# Shaping a minibinder against GMP synthase subunit A

The target was GMP synthase [glutamine-hydrolyzing] subunit A from *Methanobrevibacter smithii*.

Target sequence: MTILVINNKGQYNHRIQRSLQYLKIPTELVPNTLSIEEIEAKNPIGLILGGGPSIEGAGNSEEYIKHFDIPILGICLGHQLIAKAYGGQIDTSNTESYAKVEINIVNDENLFSGLAPKMEVWSSHKDEVKSIPDDFEILANSNLCDVESFKHTEKDVYGIQFHPEVHHTPKGSTIFENFYEICKKRCNND

Starting minibinder: QPEEEFVERYDTFAELAAALQREFPGASFEQADDETIDIDFPDGVDSGKVLVVHRLIEAFREKLQ

Folding the sequences together gives this model.
């Protein structure tokens, strides 16, 4: 019942692991260089793609997105990698976003369950998703970023541009609880 | 480029973390792995300081490429 956290070398990847540990969710932080077979051998129920400095430094993350059909959550760089892998556009934001931001939750059915209509989050990014792919829908937006979160319309693939893993996102633990419930539901829904 | 000049003095993330700790004493900086600095900003931290810290880390990563 393990969620694997893919370390894309951002400042907060270890905090993702700590957030899951505090919630008593079985987890392991792993390098982004593990092969598909090495990931499979750990029998994960879900993947979280962590933040990082660049798409070029994301190791095998794109391969993980394309190969695995278990739930996937992308955080910051991971959010951008998912959008890019499905044909979305990533570009530099008009303004670098580093601080608290209020997001508007427009769909609260899964990842944002119990969090609508608004949530305070910690933002730390230069790039943003400028357009989402056709098979995705927006879950949240803000005055600074039109695509704060998305979901694939048919797969359990989610992205968030903000950081739920830091104390500056007060309700961030609910995001991790909701993702774990999505992962457990997939395991039981055979 | 002030960020490039600042980070030029350091060769490792450990050295950079120590330098950041001196320059920004209200926050904490600990090396989390060989390439990662774990940062904890205090409540009410000025967004300009957050931006500068992230730009310094980014400049250091560029230096190492």
């Amino acid at each position: 019942m393990t969620i694997l956290v893919i370390n894309n070398k951002g400042q907060y990847n270890h905090r993702i692991q700590r957030s899951l540990q505090y919630l008593k969710i079985p987890t392991e932080l792993v390098p982004n260089t593990l092969s598909i077979e090495e990931i499979e051998a750990k029998n994960p129920i879900g993947l979280i793609l962590g933040g990082g400095p660049s798409i070029e430094g994301a190791g095998n993350s794109e391969e993980y997105i394309k190969h695995f059909d278990i739930p996937i959550l992308g955080i910051c760089l991971g959010h951008q990698l998912i959008a890019k892998a499905y044909g979305g556009q990533i570009d530099t934001s008009n303004t670098e976003s580093y601080a608290k931001v209020e997001i508007n939750i427009v769909n609260d059915e899964n990842l944002f369950s119990g969090l609508a209509p608004k949530m305070e989050v910690w933002s730390s990014h230069k790039d943003e998703v400028k357009s989402i792919p056709d098979d995705f829908e927006i879950l949240a937006n803000s005055n600074l970023c039109d695509v704060e979160s998305f979901k694939h319309t048919e797969k359990d693939v989610y992205g968030i541009q903000f950081h739920p893993e830091v104390h500056h996102t007060p309700k961030g633990s609910t995001i991790f609880e909701n993702f774990y419930e999505i992962c457990k539901k997939r395991c039981n829904n055979d | 480029q002030p960020e490039e000049e600042f980070v030029e003095r350091y060769d490792t993330f450990a050295e950079l973390a120590a330098a950041l700790q001196r320059e920004f004493p209200g926050a904490s900086f600990e090396q989390a792995d060989d390439e990662t600095i774990d940062i904890d900003f205090p409540d009410g931290v000025d967004s300009g300081k957050v931006l500068v810290v992230h730009r310094l880390i980014e400049a250091f990563r560029e230096k190492l490429q």

Every structure and every verdict on binding here came from computation, not from laboratory measurement.

## Helix 3 and the acidic residues of strand 2

The first mutant, p.Leu51Glu in the binder's helix 3, left predicted binding about the same. Leu51 had rested against the target's Tyr98, a natural pairing of an oily side chain with an aromatic ring. The mutant could not be placed reliably, so contacts could not explain why glutamate was tolerated. The starting design remained the template, the best design so far, on which the next mutant was built.

Combining p.Asp38Gln and p.Asp40His in strand 2 was predicted to weaken binding. Both aspartates had formed salt bridges with the target's Arg15, and Asp40 had also hydrogen-bonded to target His167. The new binding geometry was uncertain, but removing negative charge beside an arginine was a plausible cause. Neither mutation was kept.

For p.Glu5Ala in helix 1 with p.Arg61Gln in helix 3, the predicted effect was positive. Binder position 5 had no lasting contact with the target in either form. Gln61 did what arginine had done, hydrogen-bonding to the backbone of target Lys9 and lying against target Pro53. The new hydrogen bonds appeared elsewhere: a backbone bond between binder Ala32 and target His14, and a bond from binder His54 to target Tyr12. The binder may have settled into a better fit, though neither mutation could be credited alone. Both entered the template.

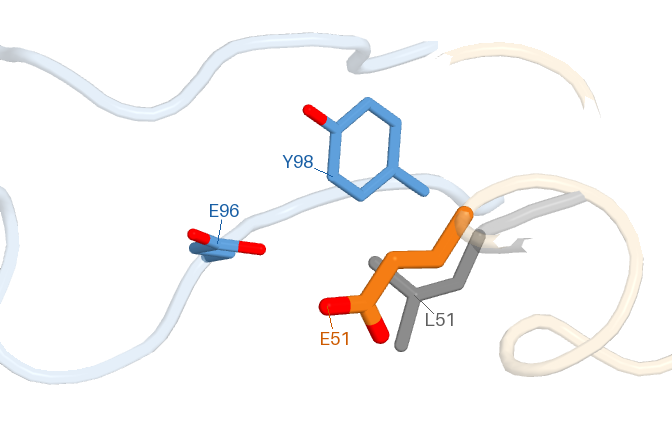
The p.Leu51Glu site with target Glu96 and Tyr98, showing the old side chain in gray, the new one in orange and target residues in blue. Throughout, dashed lines are the polar contacts of just the one model drawn; the text counts only contacts that most of the models share.



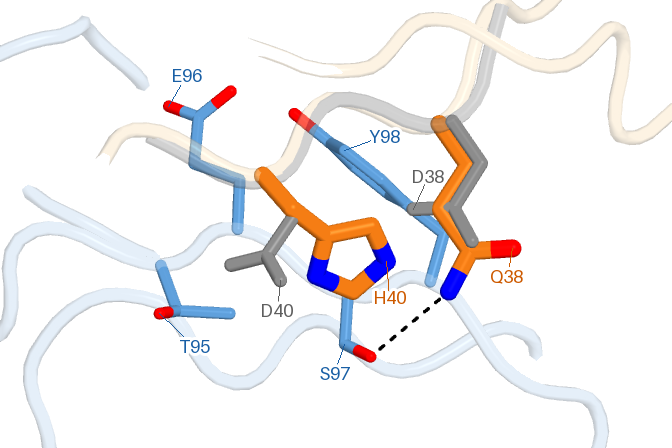
The p.Asp38Gln and p.Asp40His sites with target Thr95, Glu96, Ser97 and Tyr98, with the old binder laid onto the new pose.



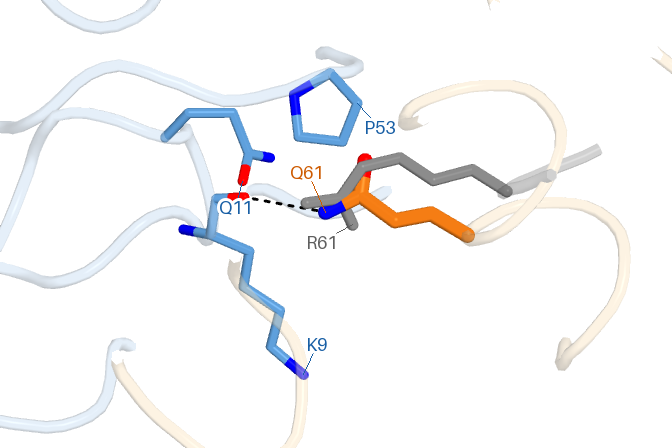
The p.Arg61Gln site with target Lys9, Gln11 and Pro53.

Predicted binding was slightly stronger with p.Leu51Met. Methionine leaned on the target's Tyr98 as leucine had, while the backbone hydrogen bond between binder Ala32 and target His14 disappeared. A flexible, sulfur-containing side chain can sit well on an aromatic ring, but the contacts offered no clear reason for the small gain. Met51 was carried forward.

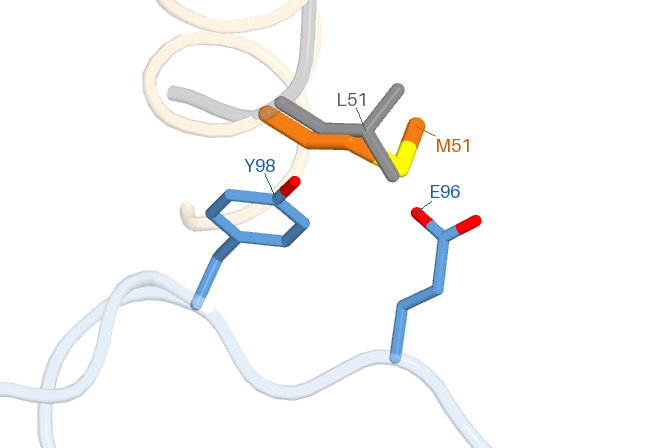
The p.Leu51Met site with target Glu96 and Tyr98.

## The strands and the adjoining loop

Together, p.Asp33Tyr in strand 1 and p.Phe41Leu in the loop after strand 2 had a large negative predicted effect. Asp33 had touched and hydrogen-bonded to the target's His14. Phe41 had lain against target Trp122 and shared a backbone hydrogen bond with target His168. No dependable arrangement emerged for the mutant. Tyrosine may have been too bulky beside the histidine, or leucine a poor substitute for a ring against the tryptophan. The template was unchanged.

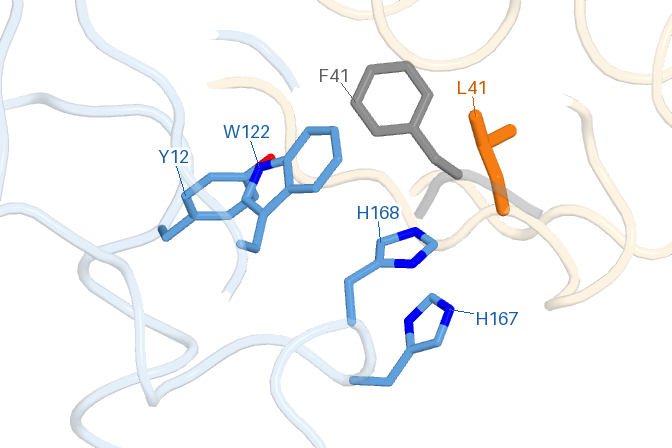
The p.Phe41Leu site with target Tyr12, Trp122, His167 and His168.

The pair p.Ala32Val in strand 1 and p.Ile39Pro in strand 2 was predicted to strengthen binding greatly. Valine kept alanine's contact with the target's His14 while offering a larger nonpolar surface. Ile39 had touched target Gln11 and shared a backbone hydrogen bond with target Arg15. Pro39 nestled against both Gln11 and Tyr12 of the target, and its backbone bond went to Tyr12 instead.

The neighbors adjusted too. Binder Asp38 gained contact with target Tyr12, Asp40 a salt bridge to target Arg15, and Asp43 a hydrogen bond to target His168. In exchange, binder Ile37 lost its backbone bond with target Gln11, Asp38 its salt bridge to target Arg18, and Val45 its contact with target Trp122. Proline restricts the backbone and lacks an amide hydrogen, so it may have reseated the strand, but its share could not be separated from valine's. Both mutations joined the template.

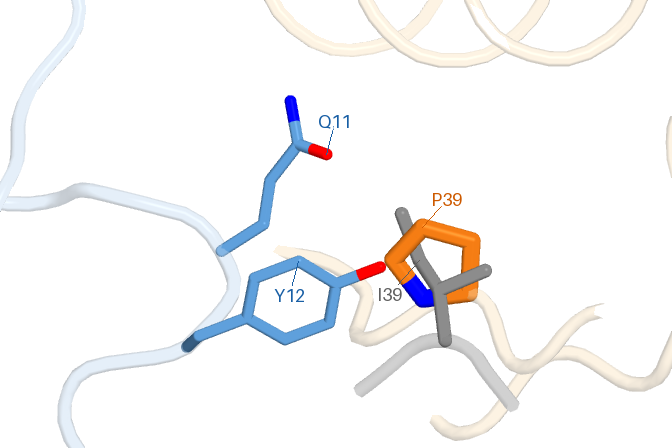
The p.Ile39Pro site with target Gln11 and Tyr12.

## The middle of helix 3 and the strand region

With p.His54Val in helix 3, predicted binding was far weaker. His54 had hydrogen-bonded to the target's Gln11 and Ser124 and fitted among those residues, Tyr12 and Tyr98. The valine mutant had no trustworthy placement. A short, nonpolar side chain cannot supply histidine's hydrogen bonds and probably could not fill the same space. The template kept His54.

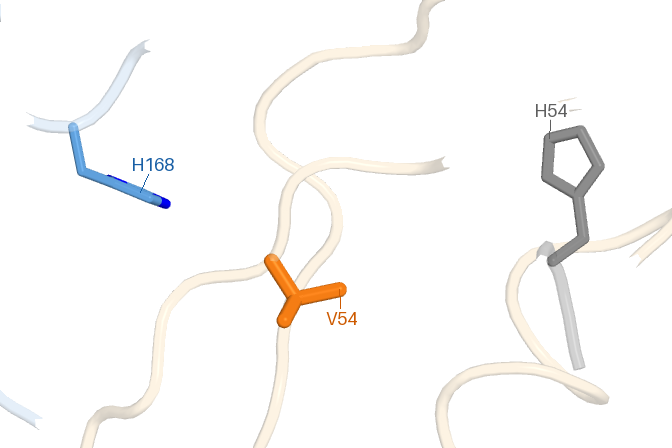
The p.His54Val site with target His168, with the old binder laid onto the new pose.

The predicted effect of p.Val32Thr in strand 1 with p.Arg55Tyr in helix 3 was strongly negative. Thr32 stayed against the target's His14 and added a hydrogen bond to it. Tyr55 touched and hydrogen-bonded to target Glu96, where arginine had made a salt bridge. Binder Asp43 and Glu58 gained salt bridges to target Lys100 and Lys126, respectively, but binder Asp33, Pro39 and Phe41 lost their packing against target His14, Tyr12 and Trp122. The new polar contacts apparently did not repay the lost charge pair and close fit. Both mutations were dropped.

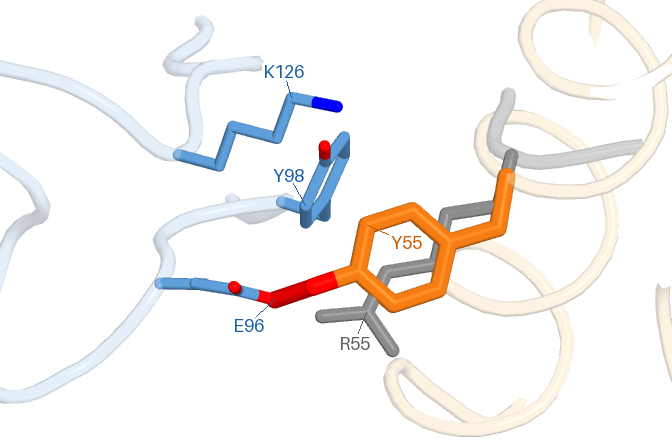
The p.Arg55Tyr site with target Glu96, Tyr98 and Lys126.

Introducing p.Val32Glu and p.Asp38His into the strands was predicted to weaken binding sharply. Val32 had sat on the target's His14, while Asp38 had touched target Tyr12 and paired with the charge of target Arg15. Where the mutant sat was unresolved. Adding a charge at a packing site and removing one from a salt bridge could each have been costly. The template stood.

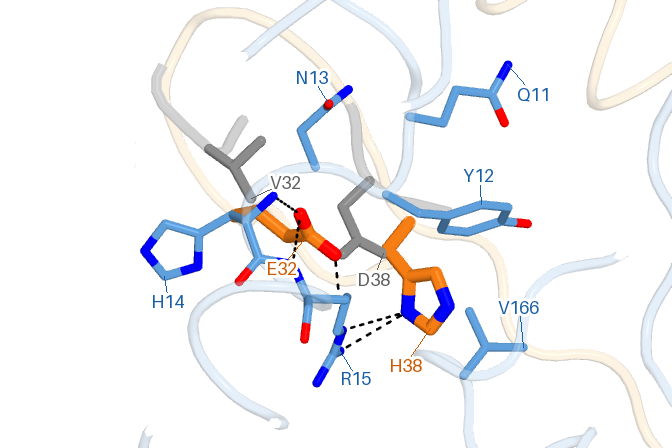
The p.Val32Glu and p.Asp38His sites with target residues including Tyr12, His14 and Arg15.

A mutant carrying p.Pro42Glu in the loop and p.Met51Glu in helix 3 showed much weaker predicted binding. Pro42 had only grazed the target's His168, and Met51 had rested on target Tyr98. The modelled complex was too uncertain to show what either glutamate did, and the pair was not kept.

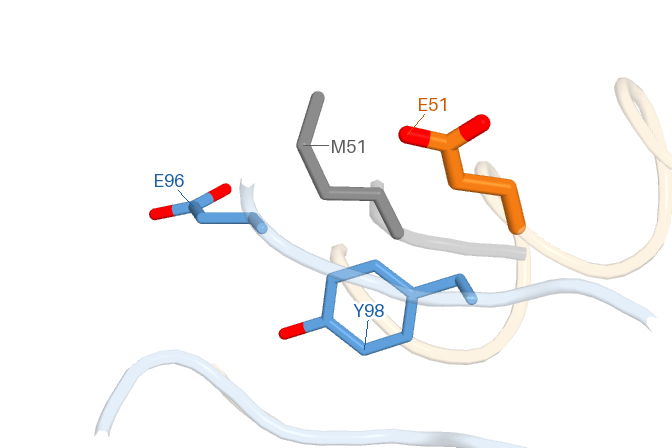
The p.Met51Glu site in the double mutant, with target Glu96 and Tyr98.

On its own, p.Met51Glu had an essentially neutral predicted effect. Glutamate still lay against the target's Tyr98, despite the nearby like charge of target Glu96. Binder Thr36 picked up contact with target Gln11, while His54 lost some of its contacts with target Gln11 and Ser124. This tolerance echoed p.Leu51Glu and suggested that the preceding loss came from p.Pro42Glu, alone or in combination, perhaps because proline held the loop in shape. Met51 stayed in the template.

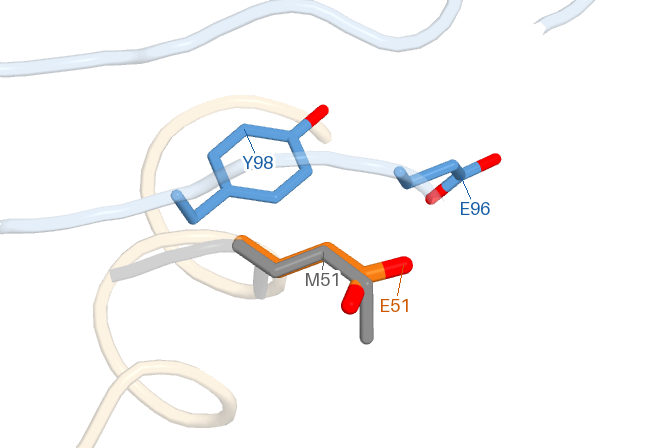
The p.Met51Glu site in the single mutant, with target Glu96 and Tyr98.

## Helix 2 and the C-terminal part of helix 3

Pairing p.Glu58Arg with p.Gln61Arg in helix 3 made predicted binding weaker. Glu58 had touched the target's Pro53, whereas Arg58 formed a salt bridge with target Glu96 and pressed against the positively charged target Lys126. Arg61 touched Pro53 but lacked glutamine's hydrogen bond to the backbone of target Lys9. Among other shifts, binder Asp38 gained contacts with target His14, and binder His54 lost its hydrogen bonds to target Gln11. Repulsion and lost hydrogen bonds may have outweighed the new salt bridge. Neither arginine was adopted.

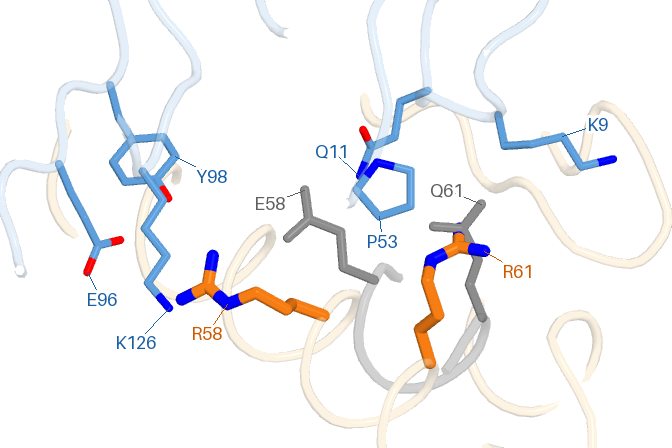
The p.Glu58Arg and p.Gln61Arg sites with target residues including Lys9, Pro53, Glu96 and Lys126.

Predicted binding hardly moved with p.Phe13Tyr in helix 2. Neither ring made a persistent contact with the target, which probably explained why the added hydroxyl mattered little. Some contacts shifted elsewhere, with binder Asp38 gaining a salt bridge to target Arg18 and binder His54 loosening against target Gln11 and Ser124. The template retained Phe13.

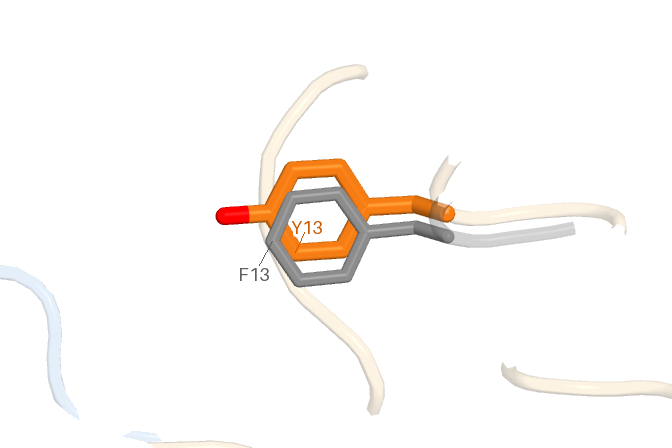
The p.Phe13Tyr site, with no target residue close enough to be drawn.

The mutation p.Gln61Asp in helix 3 was predicted to weaken binding greatly. Gln61 had hydrogen-bonded to the backbone of the target's Lys9, and the mutant found no convincing position. Glutamine and arginine are both long and can donate hydrogen bonds, whereas aspartate is short, negative and normally only accepts them, so it may have been unable to serve this spot. Gln61 remained.

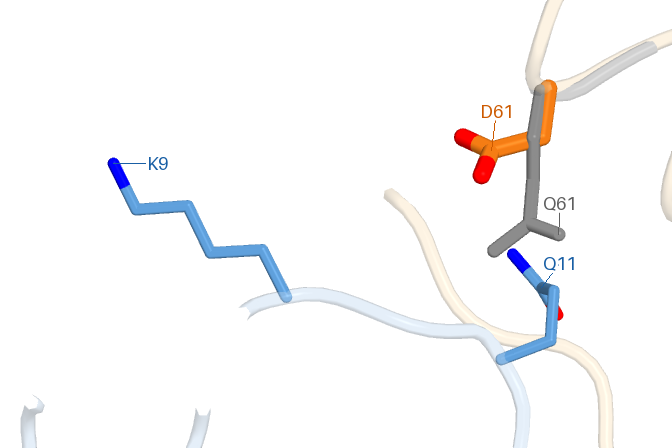
The p.Gln61Asp site with target Lys9 and Gln11, with the old binder laid onto the new pose.

## The strands facing target His14 and Arg15

For p.Val32Asn with p.Asp40Gln, the predicted effect was large and negative. Val32 had offered a nonpolar surface to the target's His14, while Asp40 had made a salt bridge to target Arg15 and a hydrogen bond to target His167. The mutant's contacts could not be established. Losing the charge, the nonpolar contact or both could have been responsible, and the template was left as it was.

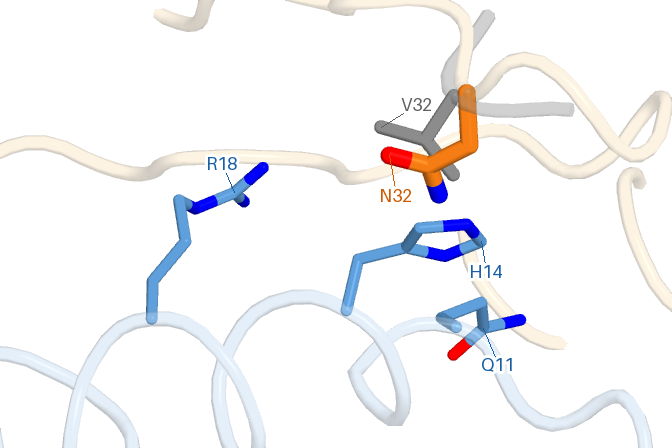
The p.Val32Asn site with target Gln11, His14 and Arg18.

## The whole interface

The best design carried p.Glu5Ala, p.Ala32Val, p.Ile39Pro, p.Leu51Met and p.Arg61Gln. Its predicted binding was far stronger than that of the starting design, and its interface was modelled with moderate confidence.

Final sequence: QPEEAFVERYDTFAELAAALQREFPGASFEQVDDETIDPDFPDGVDSGKVMVVHRLIEAFQEKLQ

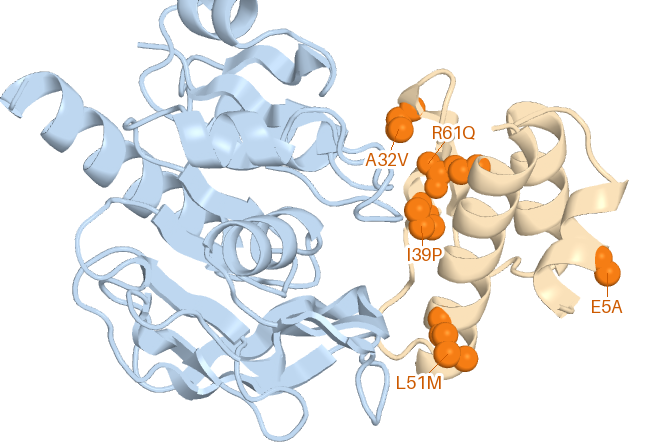
The whole final complex, with the target in pale blue, the binder in pale orange and side chains that differ from the start as orange spheres.

Along the binder's helix 3, the predictions favored histidine at 54, set among target Gln11, Tyr12, Tyr98 and Ser124, and glutamine at 61, reaching the backbone of target Lys9. Single mutations marked Val54 and Asp61 as choices to avoid. Binder position 51, on target Tyr98, was forgiving: methionine had a slight edge, but even glutamate was tolerated.

The remaining preferences came from paired mutations and were less certain. The predictions favored nonpolar Val32 against target His14, Pro39 against target Gln11 and Tyr12, and acidic side chains at binder positions 38 and 40 for target Arg15. They also favored keeping the small Asp33 by target His14, aromatic Phe41 on target Trp122, Pro42 in the binder's loop, and positive Arg55 opposite target Glu96. They disfavored combinations that neutralized the binder's strand 2 acids, made its position 32 polar, or placed a positive charge beside target Lys126.